# Covering the last strand of HypA: a nanobody design review

## The surface and the starting design

The binder covers a face of HypA built mainly from the last strand of the chain shown, flanked by a helix and a neighboring strand. HypA is a bacterial metallochaperone that helps deliver nickel to hydrogenases. The binder is a nanobody, a single antibody domain whose three variable loops are CDR1, CDR2 and CDR3.

Target, HypA: MHELSLVLDVIRQVEALARQRGAQRVTSIKLRLGPHAHLSASHLRDLFPLIARGTMAEGARVDIDVRVDPDDPYAHDVLLESVEMEL

Starting design, nanobody: EVQLVESGGGLVQPGGSLRLSCAASGFSTSGYSMAWFRQAPGKEREFVAESKGPRRLVYGASVVGRFTMSRDDSKNTVYLQMNSLRAEDTAVYYCAAGPKGTPRDDLEYWGQGTLVTVSS

Backbone model:
Amino acid sequence: MHELSLVLDVIRQVEALARQRGAQRVTSIKLRLGPHAHLSASHLRDLFPLIARGTMAEGARVDIDVRVDPDDPYAHDVLLESVEMEL
Amino acid sequence: EVQLVESGGGLVQPGGSLRLSCAASGFSTSGYSMAWFRQAPGKEREFVAESKGPRRLVYGASVVGRFTMSRDDSKNTVYLQMNSLRAEDTAVYYCAAGPKGTPRDDLEYWGQGTLVTVSS
């Protein structure tokens, strides 16, 4: 799985949502990292601010919830859990 | 006495729309965080949307782009506009509230819920 393309897809998704809502910026996103994901939470935190530069998500806080729940359907991916916006 | 009363639920076809309302009494919504949650049969309660203040909105990823939360503090009411409804949106929808700054997992006031059924 390619970390750069994952972060780009998240940012594109949250920008589209912010524009649809008429928001001025994205202030926070929460991501869920599955127990078997091949991504590092620390690497995501390092990449996100670099890729978000110049976008509506610039400066947004990234909260990563690393799940250990065995009843999670074992998502091997990074999931967007929530988006906070300022109108 | 604090009350939250949801309304606007009903039966709707896939692709349809509904608008839910939550009328608050016993407090002023202008000083409160307001939220929508939902619970489908046999599933855990799921966060839908939150208004932390008049210009700060949070959406759960499963509904973002399709649902819009708004508030009208002059009417002490919050709304959830639900568009492009799917069978997966079938649930009892609850309004919840707590003082500004209360985490959404700790909101202390809850309505009785309004049922939304999305079915052909």

Numbering is sequential along each chain as shown, not an antibody scheme. The structures and outcomes here were all computed, never measured; they are what a structure prediction model expects, and real binding may differ.

In the starting model, CDR2 and the framework just after it ran beside the target's last strand. Binder residues Arg55, Leu57, Tyr59 and Ala61 shared backbone hydrogen bonds with target residues Leu87, Met85, Val83 and Glu81. Between them, Val58 packed on target Glu84, and Lys52 formed a salt bridge with the same glutamate. Tyr59 also packed on target Arg21, on the helix, where binder Val64 and Gly65 met Leu17 and Gln20. In CDR3, binder Arg104 sat near target Lys30, a pairing of like charges. Each candidate below was compared with the working design, meaning the best one up to that point.

## CDR2 along the last strand

The first candidate carried Lys52 to Ser and Arg55 to Tyr. Seemingly, this double variant's affinity for the target was far lower than that of the working design. Lys52 had paired with target Glu84, and Arg55 had packed on Leu87 while bonding to its backbone. The model gave no trustworthy placement for either new residue. Both mutations removed a positive charge near an acidic strand, a likely cause, though their shares cannot be separated. The working design stayed unchanged.

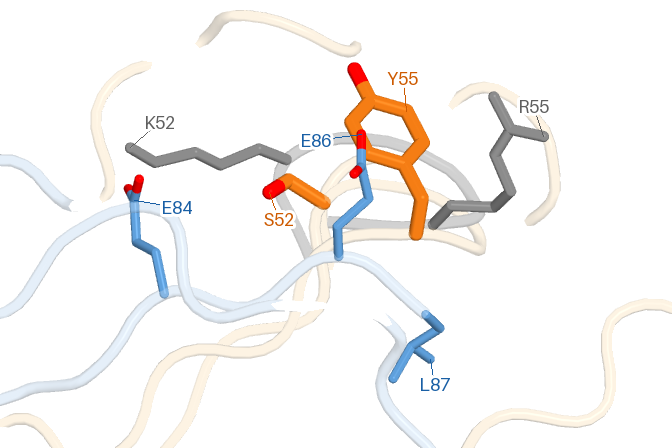
Lys52 to Ser and Arg55 to Tyr near target Glu84, Glu86 and Leu87, with the old side chains gray, the new ones orange and the target's residues blue. Here and below, any dashes link polar atoms that lie close in one sampled model; a bond that most other predictions lack is treated as absent in the text.

Next came Leu57 to Pro with Tyr59 to Arg. If the binder underwent both mutations, its complex with the target was expected to form much less readily. Leu57 and Tyr59 had both bonded through their backbones to the target strand, at Met85 and Val83, and neither replacement was placed with confidence. Proline generally suits a paired strand poorly, and arginine would bring a positive charge towards target Arg21; either could have contributed. The candidate was dropped.

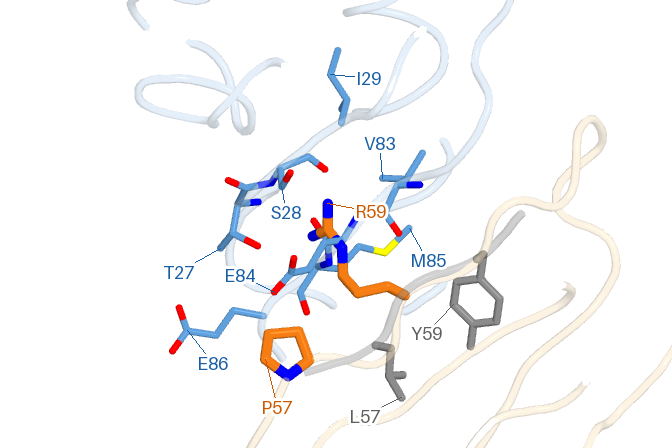
Leu57 to Pro and Tyr59 to Arg, laid onto the earlier design's pose, near target residues including Val83, Glu84 and Met85.

Arg55 to Asp was then tried alone. The mutation was predicted to leave the binder's hold on the target plainly looser than the working design's. Arginine's packing on Leu87 and its backbone bond there could no longer be read reliably once aspartate took its place. The probable reason is charge: aspartate is negative, and this end of the target strand is rich in glutamate. Arg55 was kept.

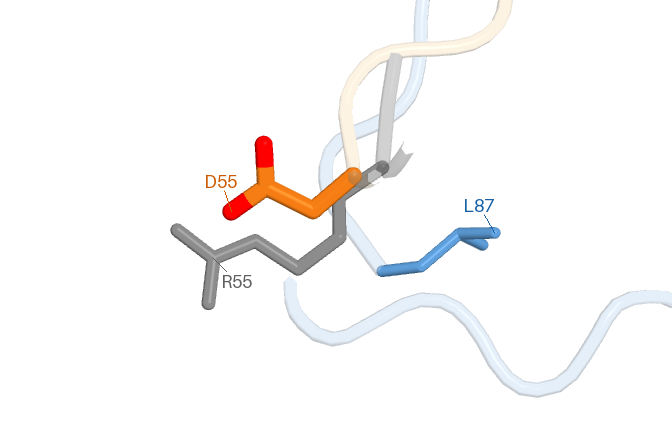
Arg55 to Asp beside target Leu87.

Logged: Leu57 to Tyr. Predicted affinity for the target: maintained. Tyrosine kept the backbone hydrogen bond to Met85 and still packed on Leu87, just as leucine had. The unchanged contacts agree with the level result, and suggest that a larger aromatic side chain fits here. The working design nevertheless kept Leu57.

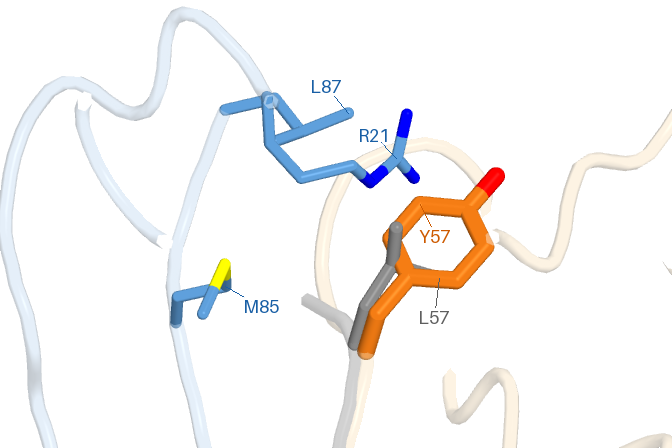
Leu57 to Tyr near target Arg21, Met85 and Leu87.

The following candidate combined Leu57 to His with Val58 to Leu. If tested, it should come out far behind the working design. Before the change, Leu57 packed on Leu87 and bonded to Met85, while Val58 packed on Glu84; afterwards, neither position had a dependable pose. Histidine is more polar than leucine and may suit the contact with Leu87 less well, but the part played by Val58 to Leu remained open. Neither mutation was carried forward.

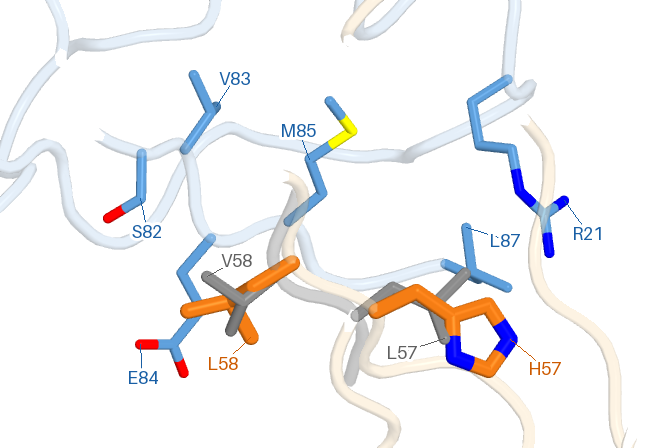
Leu57 to His and Val58 to Leu, laid onto the earlier design's pose, near target residues including Glu84, Met85 and Leu87.

## CDR1, away from the contact

Ser28 to Asp moved attention to CDR1. The binder bearing it was predicted to perform about like the working design. Ser28 had no lasting contact with the target, and neither did the aspartate that replaced it. With nothing nearby to attract or repel, an added negative charge would be expected to matter little. Ser28 stayed.

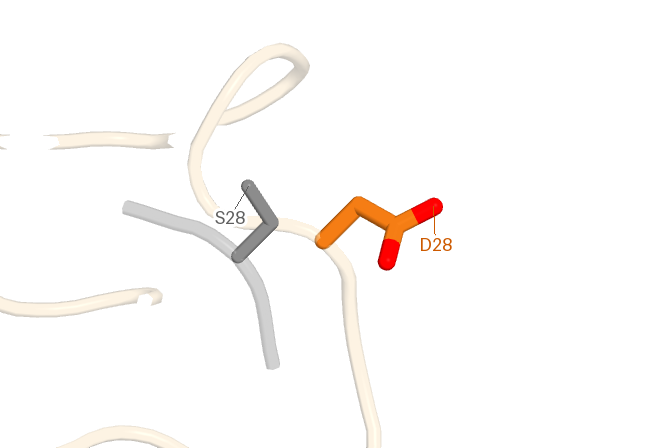
Ser28 to Asp in CDR1, where no target residue is close enough to be drawn.

## The CDR2 turn and the acidic strand

Attention returned to CDR2 with Arg55 to Lys. Seemingly, this variant's affinity for the target was about the same as the working design's. Lysine kept the backbone hydrogen bond with Leu87, although the side chain's packing on that residue was no longer seen. Retaining the positive charge probably made this a mild exchange, unlike the earlier aspartate. Arginine remained in the working design.

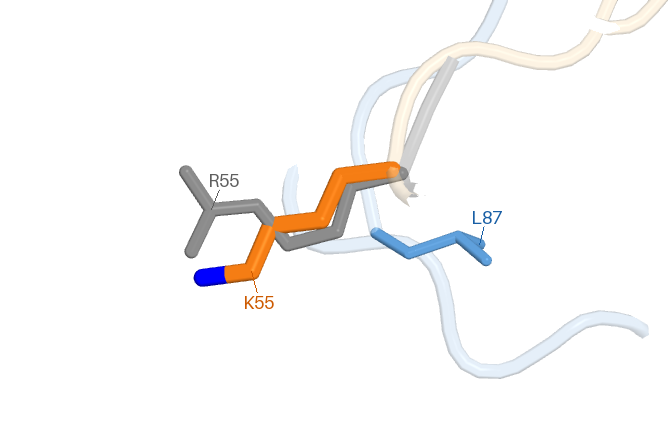
Arg55 to Lys beside target Leu87.

One position earlier, the mutation was Pro54 to Leu. If the binder underwent it, its complex with the target was expected to form about as readily. Proline had made only a marginal contact with Leu87, and leucine made no steady one. So little was at stake at this position that a level result is unsurprising. Pro54 was retained.

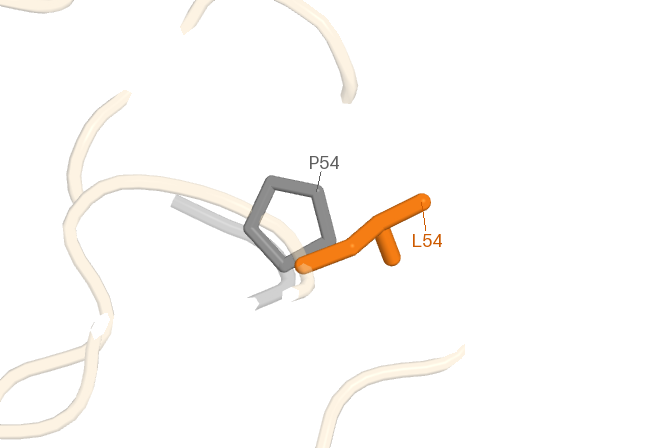
Pro54 to Leu in CDR2, where no target residue is close enough to be drawn.

Arg55 to Trp was the next candidate. The mutation was predicted to leave the hold on the target plainly looser than in the working design. The arginine's contacts with Leu87 gave way to a tryptophan whose position the model could not settle. Tryptophan offers a large aromatic surface but no positive charge, and that loss is the likelier problem, since lysine had been tolerated. Arg55 stayed again.

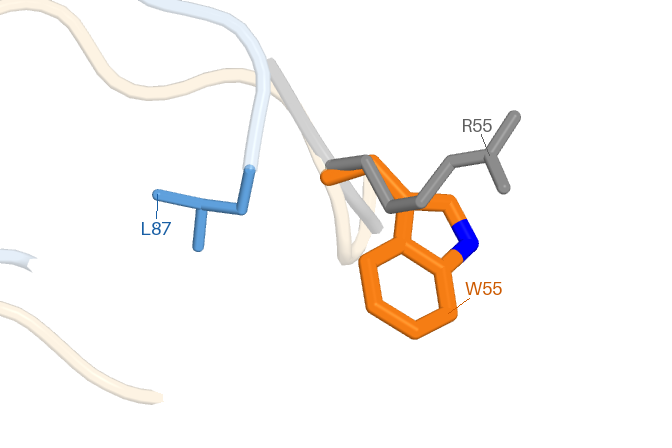
Arg55 to Trp beside target Leu87.

Logged: Val58 to Tyr with Tyr59 to Gln. Predicted affinity for the target: much worsened. Val58 had packed on Glu84, while Tyr59 had packed on Arg21 and paired with the backbone of Val83. No reliable contacts could be assigned to either replacement. Glutamine lacks the aromatic ring that had lain against Arg21, which may account for some of the loss; the pair does not show how much. The working design was unaffected.

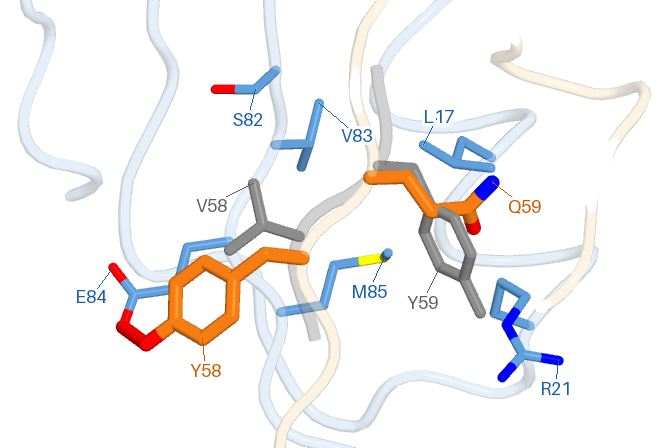
Val58 to Tyr and Tyr59 to Gln near target residues including Arg21, Val83 and Glu84.

Then Arg55 to Pro was joined with Val58 to Ile. If tested, this candidate should come out far behind the working design. The previous contacts, to Leu87 from position 55 and to Glu84 from position 58, were not confidently replaced. Proline removes the arginine's charge and is a poor partner in strand pairing, so it is a reasonable suspect, but not an isolated one. Both mutations were set aside.

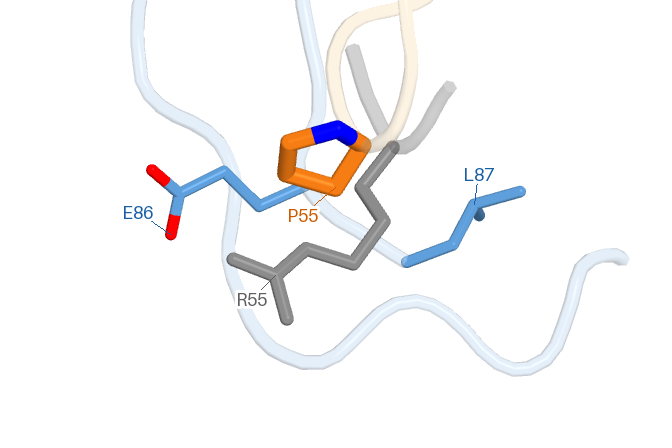
Arg55 to Pro, from the candidate that also carried Val58 to Ile, near target Glu86 and Leu87.

Val58 to Ile followed by itself. The binder bearing it was predicted to underperform the working design by a plain margin. Valine's packing on Glu84 was lost from view, with no firm pose for isoleucine. The mutation was therefore unfavorable even without the proline. Isoleucine is only slightly larger than valine and equally nonpolar, so the contacts do not really explain the drop. Val58 was kept.

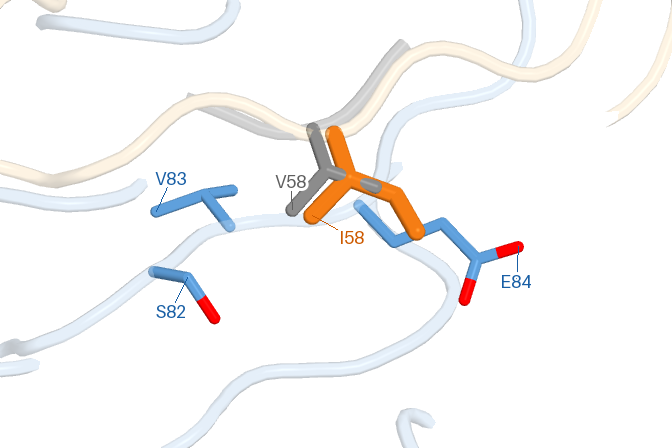
Val58 to Ile near target Ser82, Val83 and Glu84.

Lys52 to Asp was paired with Val58 to Leu. Seemingly, the double variant's affinity for the target was far lower than that of the working design. Both original residues had met Glu84, Lys52 through a salt bridge and Val58 by packing, and neither new residue found a convincing place. Aspartate would set a negative charge against that glutamate, a likely source of repulsion, though leucine may have added to the harm. Nothing was carried forward.

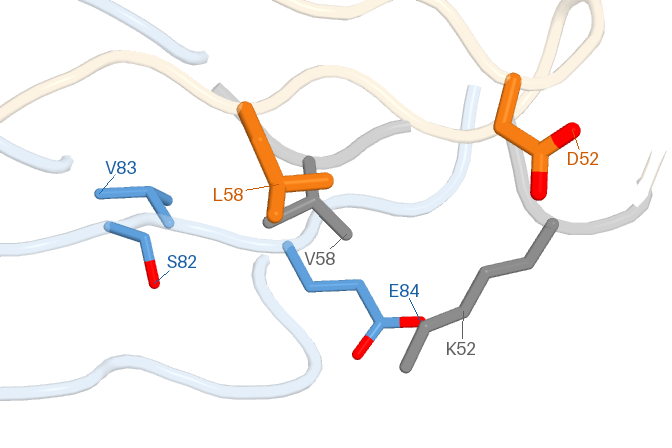
Lys52 to Asp and Val58 to Leu near target Ser82, Val83 and Glu84.

The next candidate changed Arg56 to Phe and Val58 to Arg. If the binder underwent both mutations, its complex with the target was expected to form more readily, by a plain margin. Arg56 had only brushed Glu84 and Met85, whereas Phe56 packed on Thr27 and Glu86. Arg58 made hydrogen bonds to Ser28 and Ser82 and packed on Ser82, Val83 and Glu84, where valine had reached only Glu84. Lys52 lost its packing on Glu84. A long, positively charged side chain plausibly suits this polar, acidic patch, but the gain belongs to the pair. Phe56 and Arg58 entered the working design.

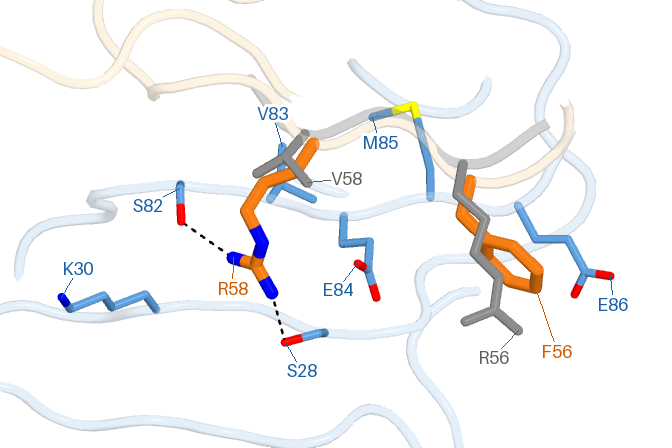
Arg56 to Phe and Val58 to Arg near target residues including Ser28, Ser82, Glu84 and Glu86.

## CDR3, facing Lys30

Arg104 to Trp was made on that new background. The mutation was predicted to leave the binder's hold on the target plainly tighter than the working design's. Arg104 had sat close to target Lys30, positive against positive, while Trp104 made no steady contact at all. Relief from that repulsion is the simplest inference, rather than any new attraction. Trp104 joined the working design.

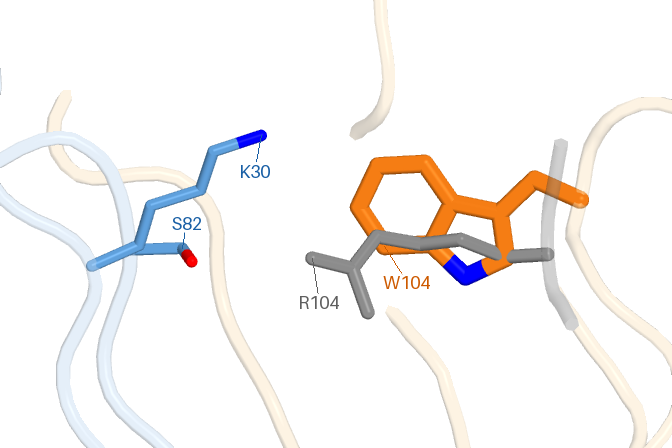
Arg104 to Trp near target Lys30 and Ser82.

## CDR2 between the two strands

Logged: Phe56 to Arg with Arg58 to Val, restoring the starting residues at both positions. Predicted affinity for the target: plainly worsened. Arg56 gained a salt bridge with Glu84 but came near Arg25, a like charge. Phe56's packing on Thr27 and Glu86 disappeared, as did Arg58's hydrogen bonds to Ser28 and Ser82; Val58 packed only on Glu84. One new salt bridge apparently did not make up for these losses. Phe56 and Arg58 stayed together.

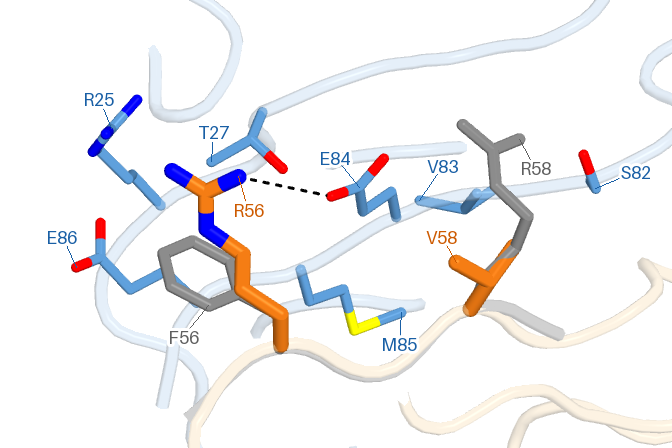
Phe56 to Arg and Arg58 to Val near target residues including Arg25, Ser82, Glu84 and Glu86.

Phe56 to Ile tested that position alone. It should come out about level with the working design. Isoleucine packed on Glu84 and Glu86 instead of Thr27 and Glu86, and neighboring Arg58 gained a salt bridge with Glu84. A bulky nonpolar side chain seems to be enough here, with no strict need for an aromatic ring. Phe56 was retained.

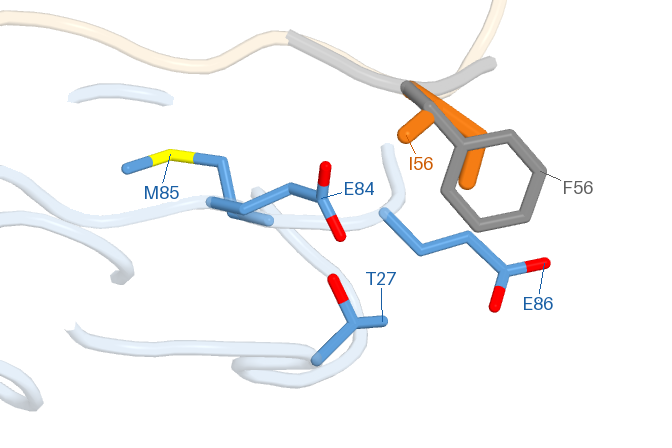
Phe56 to Ile near target Thr27, Glu84, Met85 and Glu86.

Arg55 to Ala came next. The binder bearing it was predicted to underperform the working design by a plain margin. On this background Arg55 packed on Glu86 and formed a salt bridge with it, besides its backbone bond to Leu87. Alanine kept only the backbone bond, though binder Phe47 newly packed on Ser82. Losing the charged partner for Glu86 probably outweighed that small compensation. Arg55 remained.

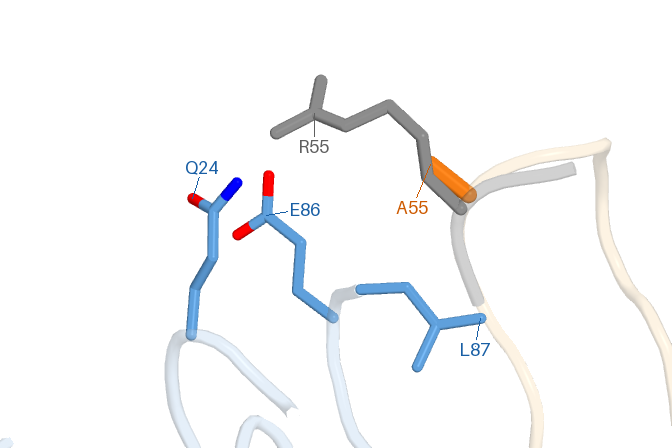
Arg55 to Ala near target Gln24, Glu86 and Leu87.

Leu57 to Tyr was then tried again, now beside Phe56, Arg58 and Trp104. Seemingly, this variant's affinity for the target was plainly higher than that of the working design. Tyr57 repeated leucine's own contacts, the backbone bond to Met85 and the packing on Leu87. The differences lay around target Arg21: Tyr59 gained a hydrogen bond to it, Thr68 packed on it, and the backbone of Met69 bonded to it, while Phe67 lost its backbone bond there. These shifts may explain the gain, but why the same mutation was neutral earlier is not clear from the contacts. Tyr57 was carried forward.

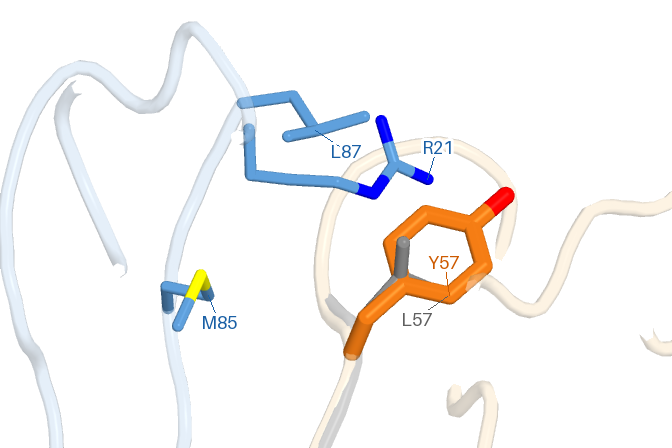
Leu57 to Tyr near target Arg21, Met85 and Leu87.

## The resulting complex

The last working design was the best overall, and was predicted to bind far better than the starting design. It differs by Arg56 to Phe, Leu57 to Tyr, Val58 to Arg and Arg104 to Trp.

Final design, nanobody: EVQLVESGGGLVQPGGSLRLSCAASGFSTSGYSMAWFRQAPGKEREFVAESKGPRFYRYGASVVGRFTMSRDDSKNTVYLQMNSLRAEDTAVYYCAAGPKGTPWDDLEYWGQGTLVTVSS

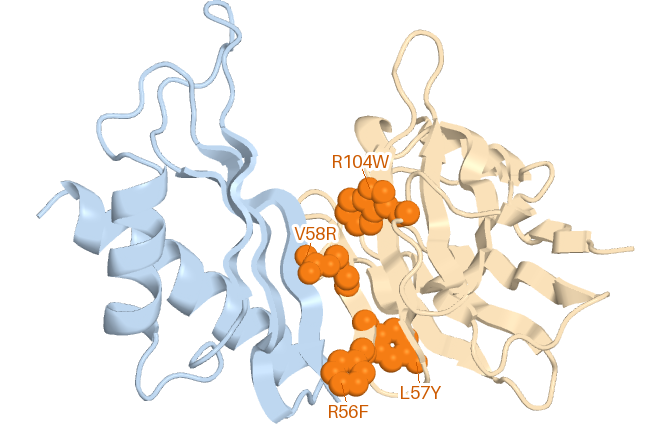
The whole final complex, with the target pale blue, the binder pale orange and the side chains that differ from the start shown as orange spheres.

## What this target wants from a binder

The predictions favor a CDR2 that runs along the target's last strand and keeps its backbone hydrogen bonds to Glu81, Val83, Met85 and Leu87. Proline at binder positions 55 or 57 is best avoided, although it was only tried alongside other mutations.

Because that strand is rich in glutamate, positive side chains suit its neighbors. Position 55 favors arginine, with lysine equivalent on the starting background; aspartate, tryptophan and alanine each fell behind when tried alone. Lysine at position 52 pairs with Glu84, and replacing it with serine or aspartate looked costly, though never in isolation. Arginine at position 58 reaches Ser28, Ser82 and Glu84, but its benefit was seen only together with phenylalanine at 56. Isoleucine at 58 was unfavorable by itself on the starting background.

Position 56 favors a bulky nonpolar residue, phenylalanine or isoleucine, between Thr27 and Glu86. Position 57 accepts leucine or tyrosine against Leu87, with tyrosine ahead only on the later background. Tyrosine at 59 is worth keeping for its contact with Arg21, although its replacements were tested only in pairs.

Positive charge is not welcome everywhere. Near Lys30, the predictions favor tryptophan over arginine at position 104, most likely because a repulsion disappears. Positions 28 and 54 tolerated the single changes tried and seem to offer little leverage.